The site on this DUF2750 domain-containing protein poses a mixed chemical problem. It is largely strands and loops, with acidic side chains lying among aliphatic and aromatic ones. A binder has to cover the greasy patches without leaving the neighboring charges short of partners.

Target sequence: MPTFTTQIPCEFDRNYFLKIEDDGRVAYAYLLEGEDTIGDVWLYNRQEAPAISFWRTEDMPFLNPTEYLAKEAAIKPISAESEIRCEWTESLDDGLIEVGIYIRDKFIASVASGSKPGWSVLVAKDGPLALVY

Starting design, an 85-residue minibinder: RRRLTAAERQAKAEARLERLRAAAARSGSPIIHRWYEDSRRLVEAGVLSFSLFLPQLIRIADNFGGDPEILERPDERFRRKLARL

The predicted pose of the binder on its target:
Amino acid sequence: MPTFTTQIPCEFDRNYFLKIEDDGRVAYAYLLEGEDTIGDVWLYNRQEAPAISFWRTEDMPFLNPTEYLAKEAAIKPISAESEIRCEWTESLDDGLIEVGIYIRDKFIASVASGSKPGWSVLVAKDGPLALVY
Amino acid sequence: RRRLTAAERQAKAEARLERLRAAAARSGSPIIHRWYEDSRRLVEAGVLSFSLFLPQLIRIADNFGGDPEILERPDERFRRKLARL
Repeated sequence: MPTFTTQIPCEFDRNYFLKIEDDGRVAYAYLLEGEDTIGDVWLYNRQEAPAISFWRTEDMPFLNPTEYLAKEAAIKPISAESEIRCEWTESLDDGLIEVGIYIRDKFIASVASGSKPGWSVLVAKDGPLALVY
Repeated sequence: RRRLTAAERQAKAEARLERLRAAAARSGSPIIHRWYEDSRRLVEAGVLSFSLFLPQLIRIADNFGGDPEILERPDERFRRKLARL
């Protein structure tokens, strides 16, 4: 299965990036401050996932178990950076950074500074890899 | 990046409010309209600690405003945030 990785800089603060990694099994988004990961969110599975996970370290990065998925959680994998749009915002009182992630013009997920995990429209139940948006 | 001035913060808050008002109008949702009314009151009072919720609410309203089930959890989160202000 083809892999995909990209880093997309924040429009108004060059110290922040969104890294998207698809390893052929599963895709995640990471909010970076410099080289530090300060937030993350599951994006989609490429393989059939178990209903329940035992969260073993050797299984990382995890497929999101089906118990958490929305009924229409399956989406076509990202194949090009041009399919991704980021909407960057900042908190107006303290400047914390947040990014909304659109894939092929559909809003999919968001992650903010300190979000481990972020939020996704592709889950119906809060889990360790994404919270219900 | 440079810090926003007070005037810049106010202008950005008003722009986010206008996006939410427009989304409420397009959806016809009383829930989204209530998000707008509560957010407007906070901005008029100079309370901006909730401001990161505005982009989140706007995205939900723009993309899912016709589905009350999708609105339930973000409404609960926003209600909880308001209760703590």

All structures and binding effects here were computed, and none were measured. Swaps always refer to the binder, and the baseline is the best design so far, initially the starting one.

## Design 1

R9Q, Q56F and R59V together appeared highly detrimental to predicted binding. R9 in helix 1 had packed against target L92. In helix 3, Q56 had hydrogen-bonded to target Y133, and R59 had formed salt bridges with target E87 and E98. Valine cannot replace those bridges, but the variant had no reliable pose to show which loss mattered.

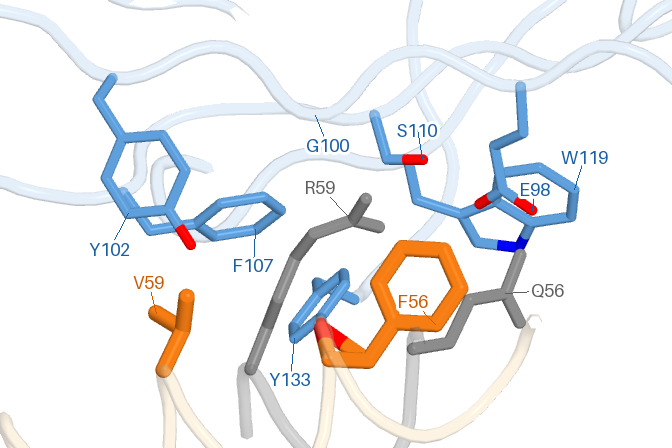
R59V and Q56F near target E98, F107 and Y133, with old side chains gray, new ones orange and target residues blue. These views use one predicted model apiece and draw its polar contacts as dashes; the description keeps to bonds found in a majority of the models.

## Design 2

Compared with the baseline, R16N, N63D and F64L produced much looser predicted binding. R16 had reached from helix 1 to the backbone of target E90. In helix 3, N63 had only grazed the target, while F64 rested on target V121. No convincing pose emerged; shorter side chains and added negative charge were both possible causes.

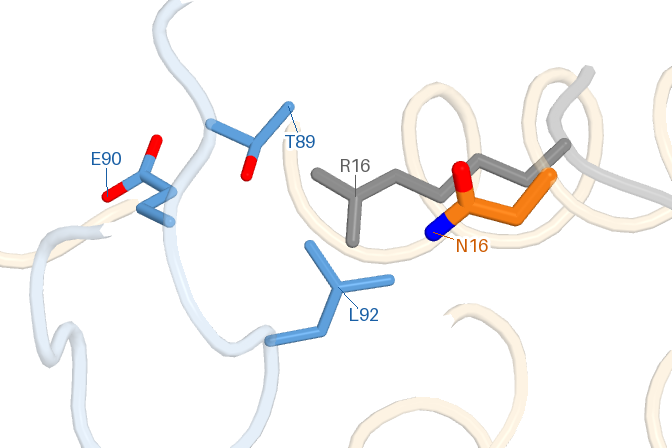
R16N overlaid on the earlier pose, with target T89, E90 and L92.

## Design 3

R1Q, Q56W and R73N were flagged for a large predicted affinity loss. The N-terminal R1 had paired with target D13 and E90, and R73 in helix 4 with target D126. Neither neutral replacement held a steady contact. W56 still lay against target Y133, but the pose shifted, and new packing by binder K81 and R84 apparently did not compensate.

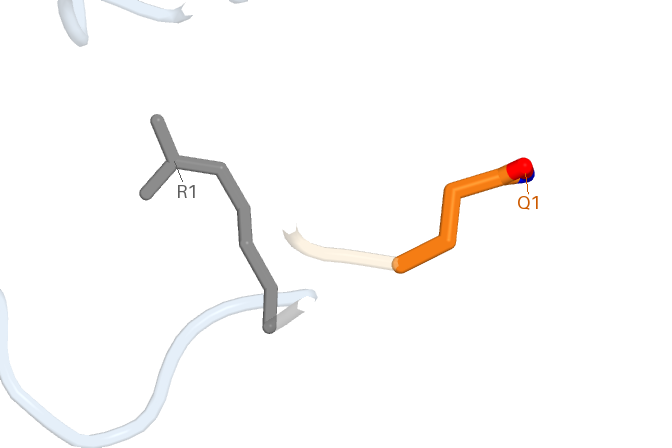
R1Q, with the old binder overlaid on the new pose and no target residues drawn.

## Design 4

L4N, S51L and L52R were strongly unfavorable for modelled binding. L4 in the opening loop and L52 in helix 3 had both packed on target E90, and S51 had hydrogen-bonded to the backbone of target L92. Removing that hydroxyl and making both leucines polar may have spoiled a close fit, though the pose was too uncertain to tell.

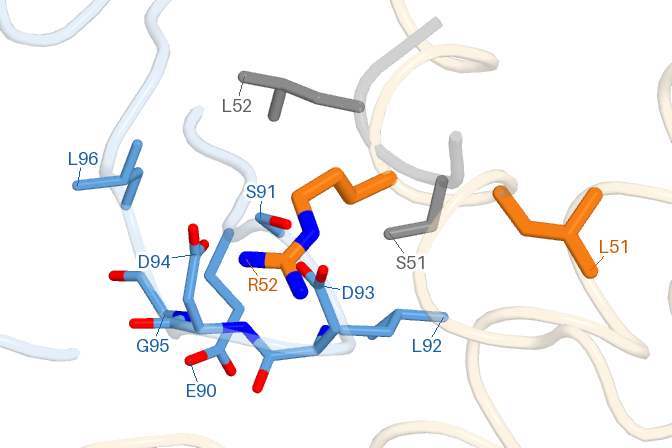
L52R and S51L overlaid on the earlier pose, along target residues E90 to L96.

## Design 5

R1L, R9K and L52V lowered predicted affinity relative to the baseline. L1 packed on target G95 but could not keep the arginine's salt bridges. V52 retained target S91 while losing E90 and E98, consistent with its shorter reach. K9 gained a hydrogen bond to the backbone of target L92, seemingly too little in return.

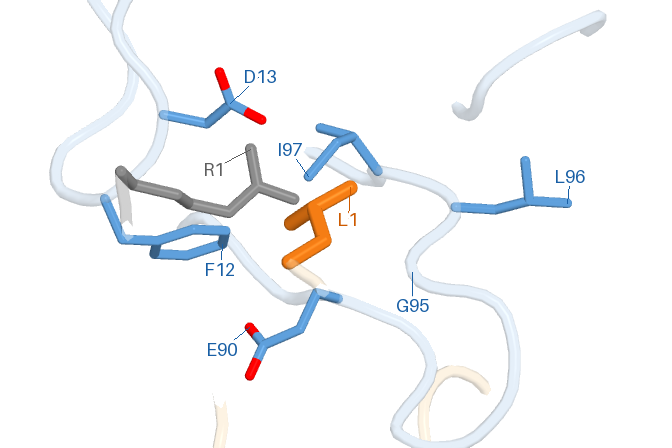
R1L near target F12, D13, E90 and G95, with the old binder overlaid on the new pose.

## Design 6

The R1K, A13K, P55F variant was predicted to associate far less readily than the baseline. Lysine preserved the charge at position 1, though not arginine's hydrogen-bonding geometry. A13 had sat at the fringe of target L92, and P55 against target T89, so larger residues there may have crowded the interface. No dependable pose was available to check this.

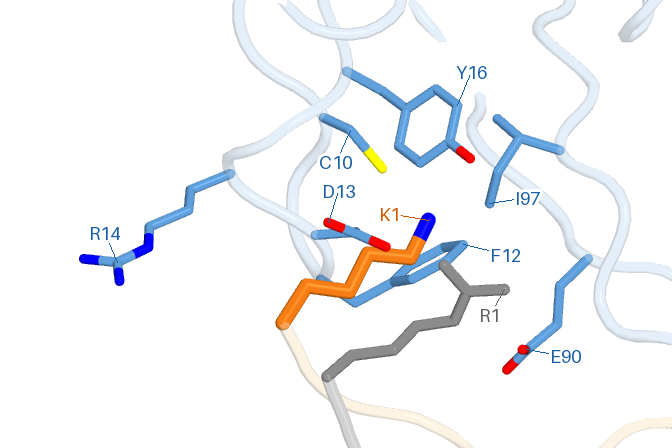
R1K overlaid on the earlier pose, near target F12, D13 and E90.

## Design 7

R19E alone appeared severely detrimental to predicted binding. R19 in helix 1 had formed a salt bridge with target E87, and the variant could not be placed with confidence. Reversing the charge probably turned attraction into repulsion.

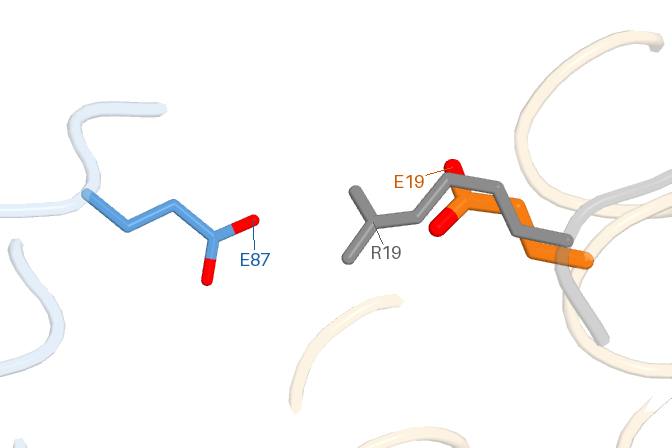
R19E beside target E87.

## Design 8

Q56V, R59K and P74H gave looser computed binding than the baseline. V56 nearly lost touch with target Y133, while H74 in helix 4 now packed on it. K59 kept the salt bridge to target E98, but neither the bridge nor the backbone hydrogen bond to E87. Lysine thus looked like a partial substitute, although contacts also changed elsewhere.

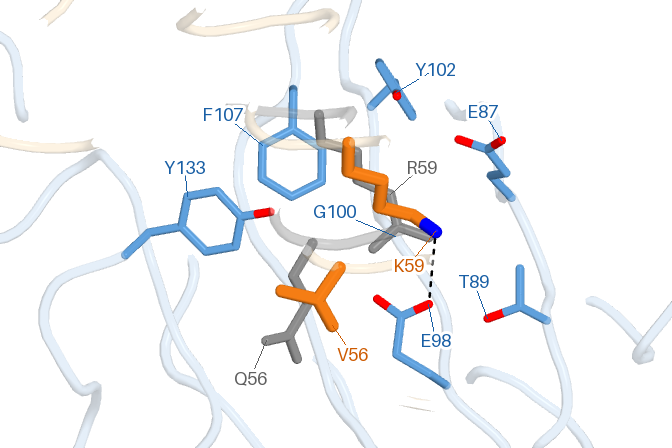
R59K and Q56V near target E87, E98, F107 and Y133.

## Design 9

P55N, I60V and F64Y, all in helix 3, were flagged for a predicted affinity gain. N55 kept proline's packing on target T89 and added hydrogen bonds to T89 and E98. Y64 retained target V121, added packing on K106 and F107, and hydrogen-bonded to the F107 backbone. V60 stayed against target Y133, while Q56 lost its hydrogen bond there.

Adding polar partners while preserving packing plausibly helped, but no one swap could be credited. All three were carried into the new baseline.

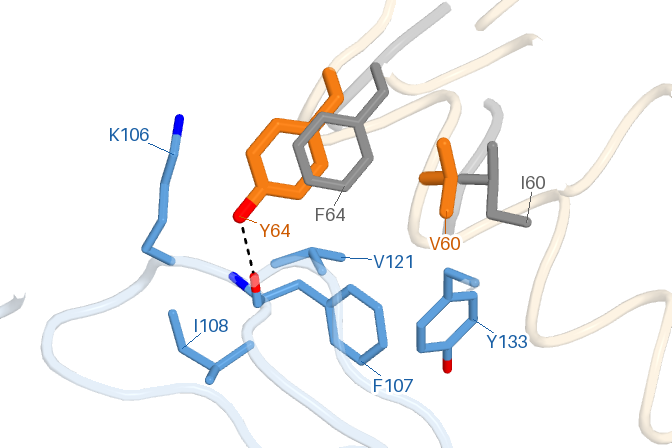
F64Y and I60V near target K106, F107, V121 and Y133.

## Design 10

R59M was very unfavorable for predicted binding and left no credible pose. R59 had bridged target E87 and E98 while lying against G100, Y102 and F107. Methionine offers a long chain for packing but no charge, suggesting that packing alone was insufficient here.

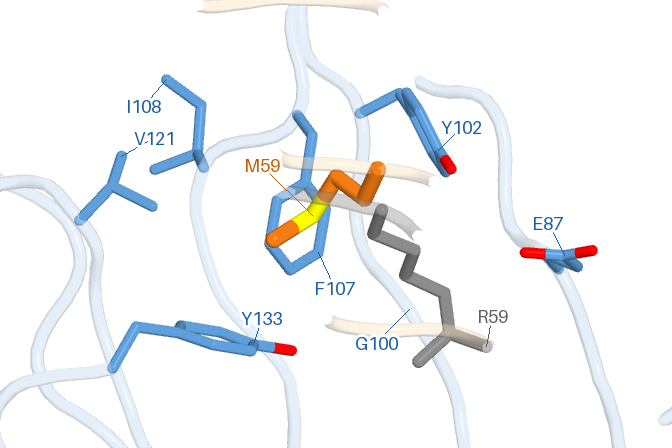
R59M overlaid on the earlier pose, with target E87, Y102 and F107.

## Design 11

Against the updated baseline, L48K, L52T and N55H lowered predicted affinity. The loop residue L48 had packed on target L92, whereas K48 merely brushed D93. T52 hydrogen-bonded to target E98, but H55 lost asparagine's bonds to T89 and E98. Binder R1 also lost some contacts, so the cost may have been spread out.

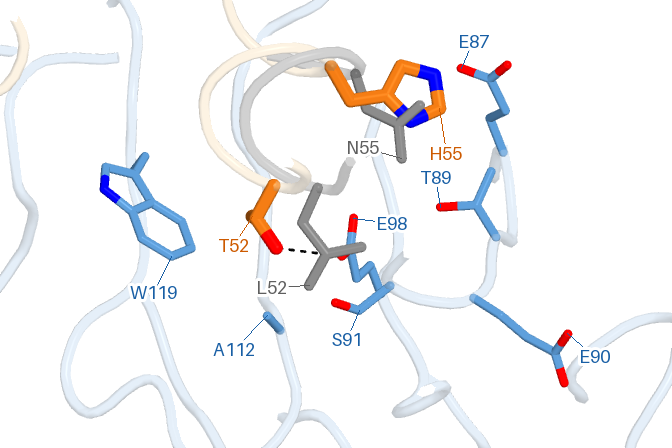
L52T and N55H near target T89, S91, E98 and W119.

## Design 12

With R19E, N55P and Y64N, the binder was expected to associate much less readily than the baseline, and its pose was unresolved. Proline could not supply N55's hydrogen bonds, and asparagine lacked the ring that had covered target F107 and V121. The charge reversal opposite target E87, already damaging alone, may have been enough by itself.

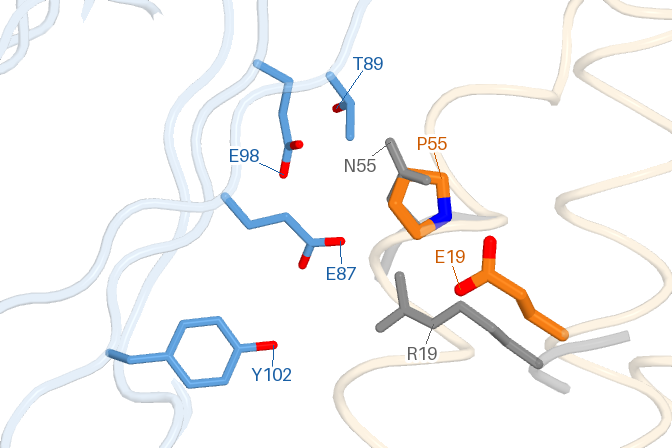
N55P and R19E near target E87, T89 and E98.

## Design 13

R77T in helix 4 appeared beneficial to predicted binding. Arginine had paired with target D126 and hydrogen-bonded to the V132 backbone. Threonine instead packed on the target's terminal Y133 and hydrogen-bonded to its backbone. Binder V60, N63 and I70 gained packing on target F107, K106 and E72, respectively.

The smaller side chain may have let this end settle closer, outweighing the lost salt bridge. R77T joined the baseline.

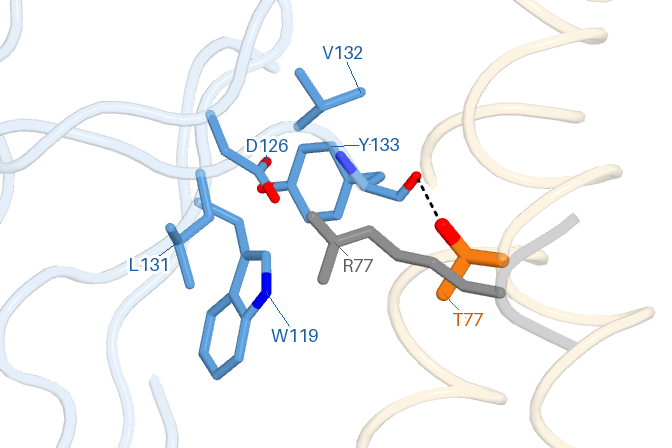
R77T near target D126, V132 and Y133.

## Design 14

R59Q produced far looser modelled binding than the baseline, with no trustworthy pose. Glutamine can donate hydrogen bonds, but it is shorter than arginine and neutral. Taken with R59M, this suggested that target E87 and E98 needed a positive partner.

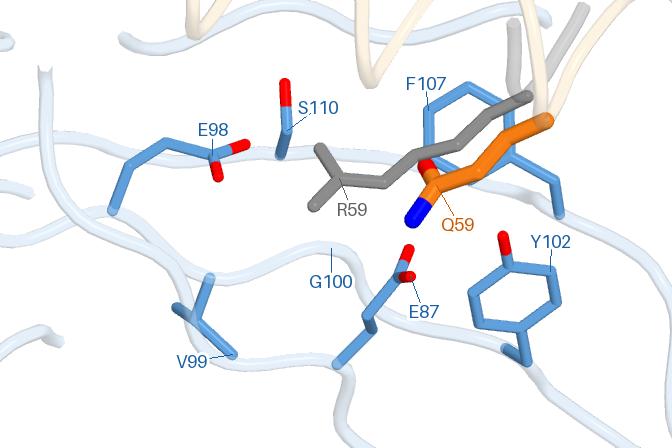
R59Q overlaid on the earlier pose, near target E87, E98 and F107.

## Design 15

R73G was flagged for a major predicted affinity loss. In this baseline, R73 paired with target E72, hydrogen-bonded to the V121 backbone and packed on V132. Glycine made only glancing contact, and packing by binder N63, Y64 and I70 was also reduced. The arginine probably anchored this region, and glycine may also have loosened helix 4.

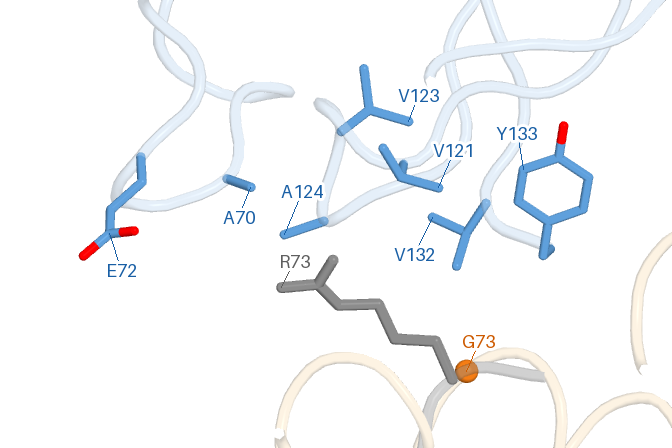
R73G near target E72, V121, V132 and Y133.

## Design 16

R16K, V60W and R73L were markedly unfavorable for predicted binding. Lysine might not have reproduced R16's bond to the target E90 backbone, tryptophan might have crowded target F107, and leucine could not pair with target E72. Without a reliable pose, these remained guesses.

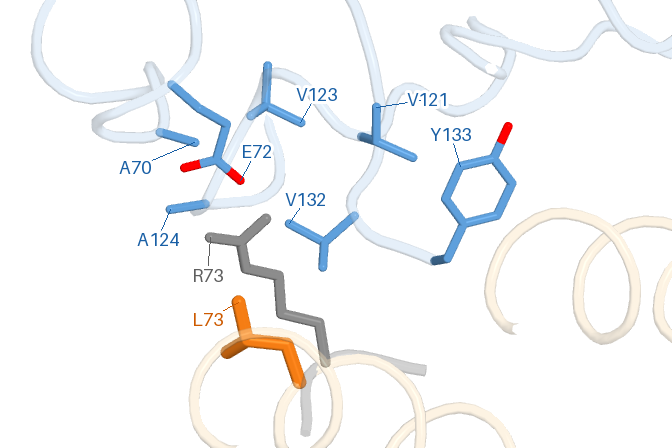
R73L overlaid on the earlier pose, near target E72, V121 and V132.

## Design 17

I70N in helix 4 lowered predicted affinity from the baseline. Isoleucine had packed on target E72, which asparagine scarcely reached. Binder N55 and R59 lost contacts too. Glutamate has a nonpolar stem, which may explain why a hydrophobic neighbor suited it.

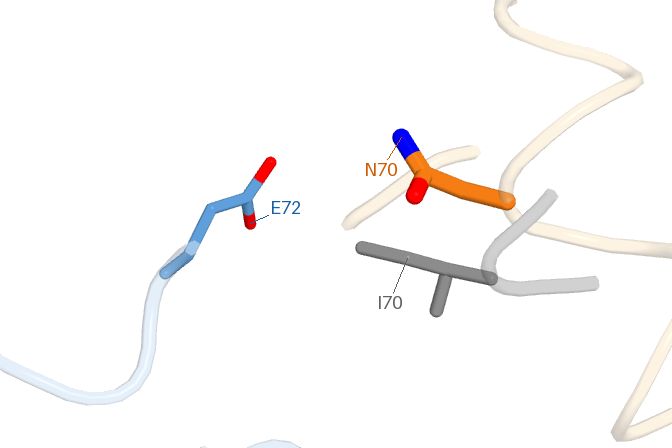
I70N beside target E72.

## What the target wants

The best overall was design 13, carrying P55N, I60V, F64Y and R77T. Its predicted binding was far better than the starting design's, and its interface was modelled with confidence.

Final sequence: RRRLTAAERQAKAEARLERLRAAAARSGSPIIHRWYEDSRRLVEAGVLSFSLFLNQLIRVADNYGGDPEILERPDETFRRKLARL

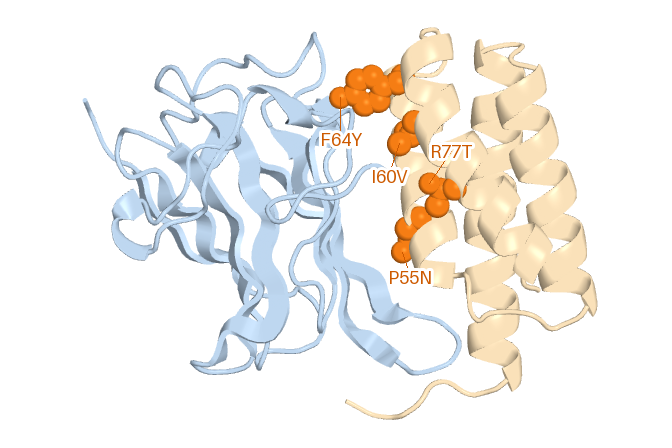
The final complex, with the target pale blue, the binder pale orange and the side chains that differ from the start as orange spheres.

The predictions favored long, positive side chains facing the target's acids: binder R19 at E87, R59 at E87 and E98, and R73 at E72. Single swaps supported each. Binder R1 and R16 also made polar contacts around target E90, but were changed only in combinations.

Around those anchors, the models favored compact hydrogen-bonding residues at binder positions 55 and 77, hydrophobic ones at 48, 52, 60 and 70, and tyrosine at 64 against target F107. Of these, only T77 and I70 were tested alone.

The predictions argued against reversing the charge at 19, neutralizing 59, stripping the side chain from 73 or putting asparagine at 70. Not every salt bridge was worth keeping, though: at 77, a small residue fitted against target Y133 was preferred.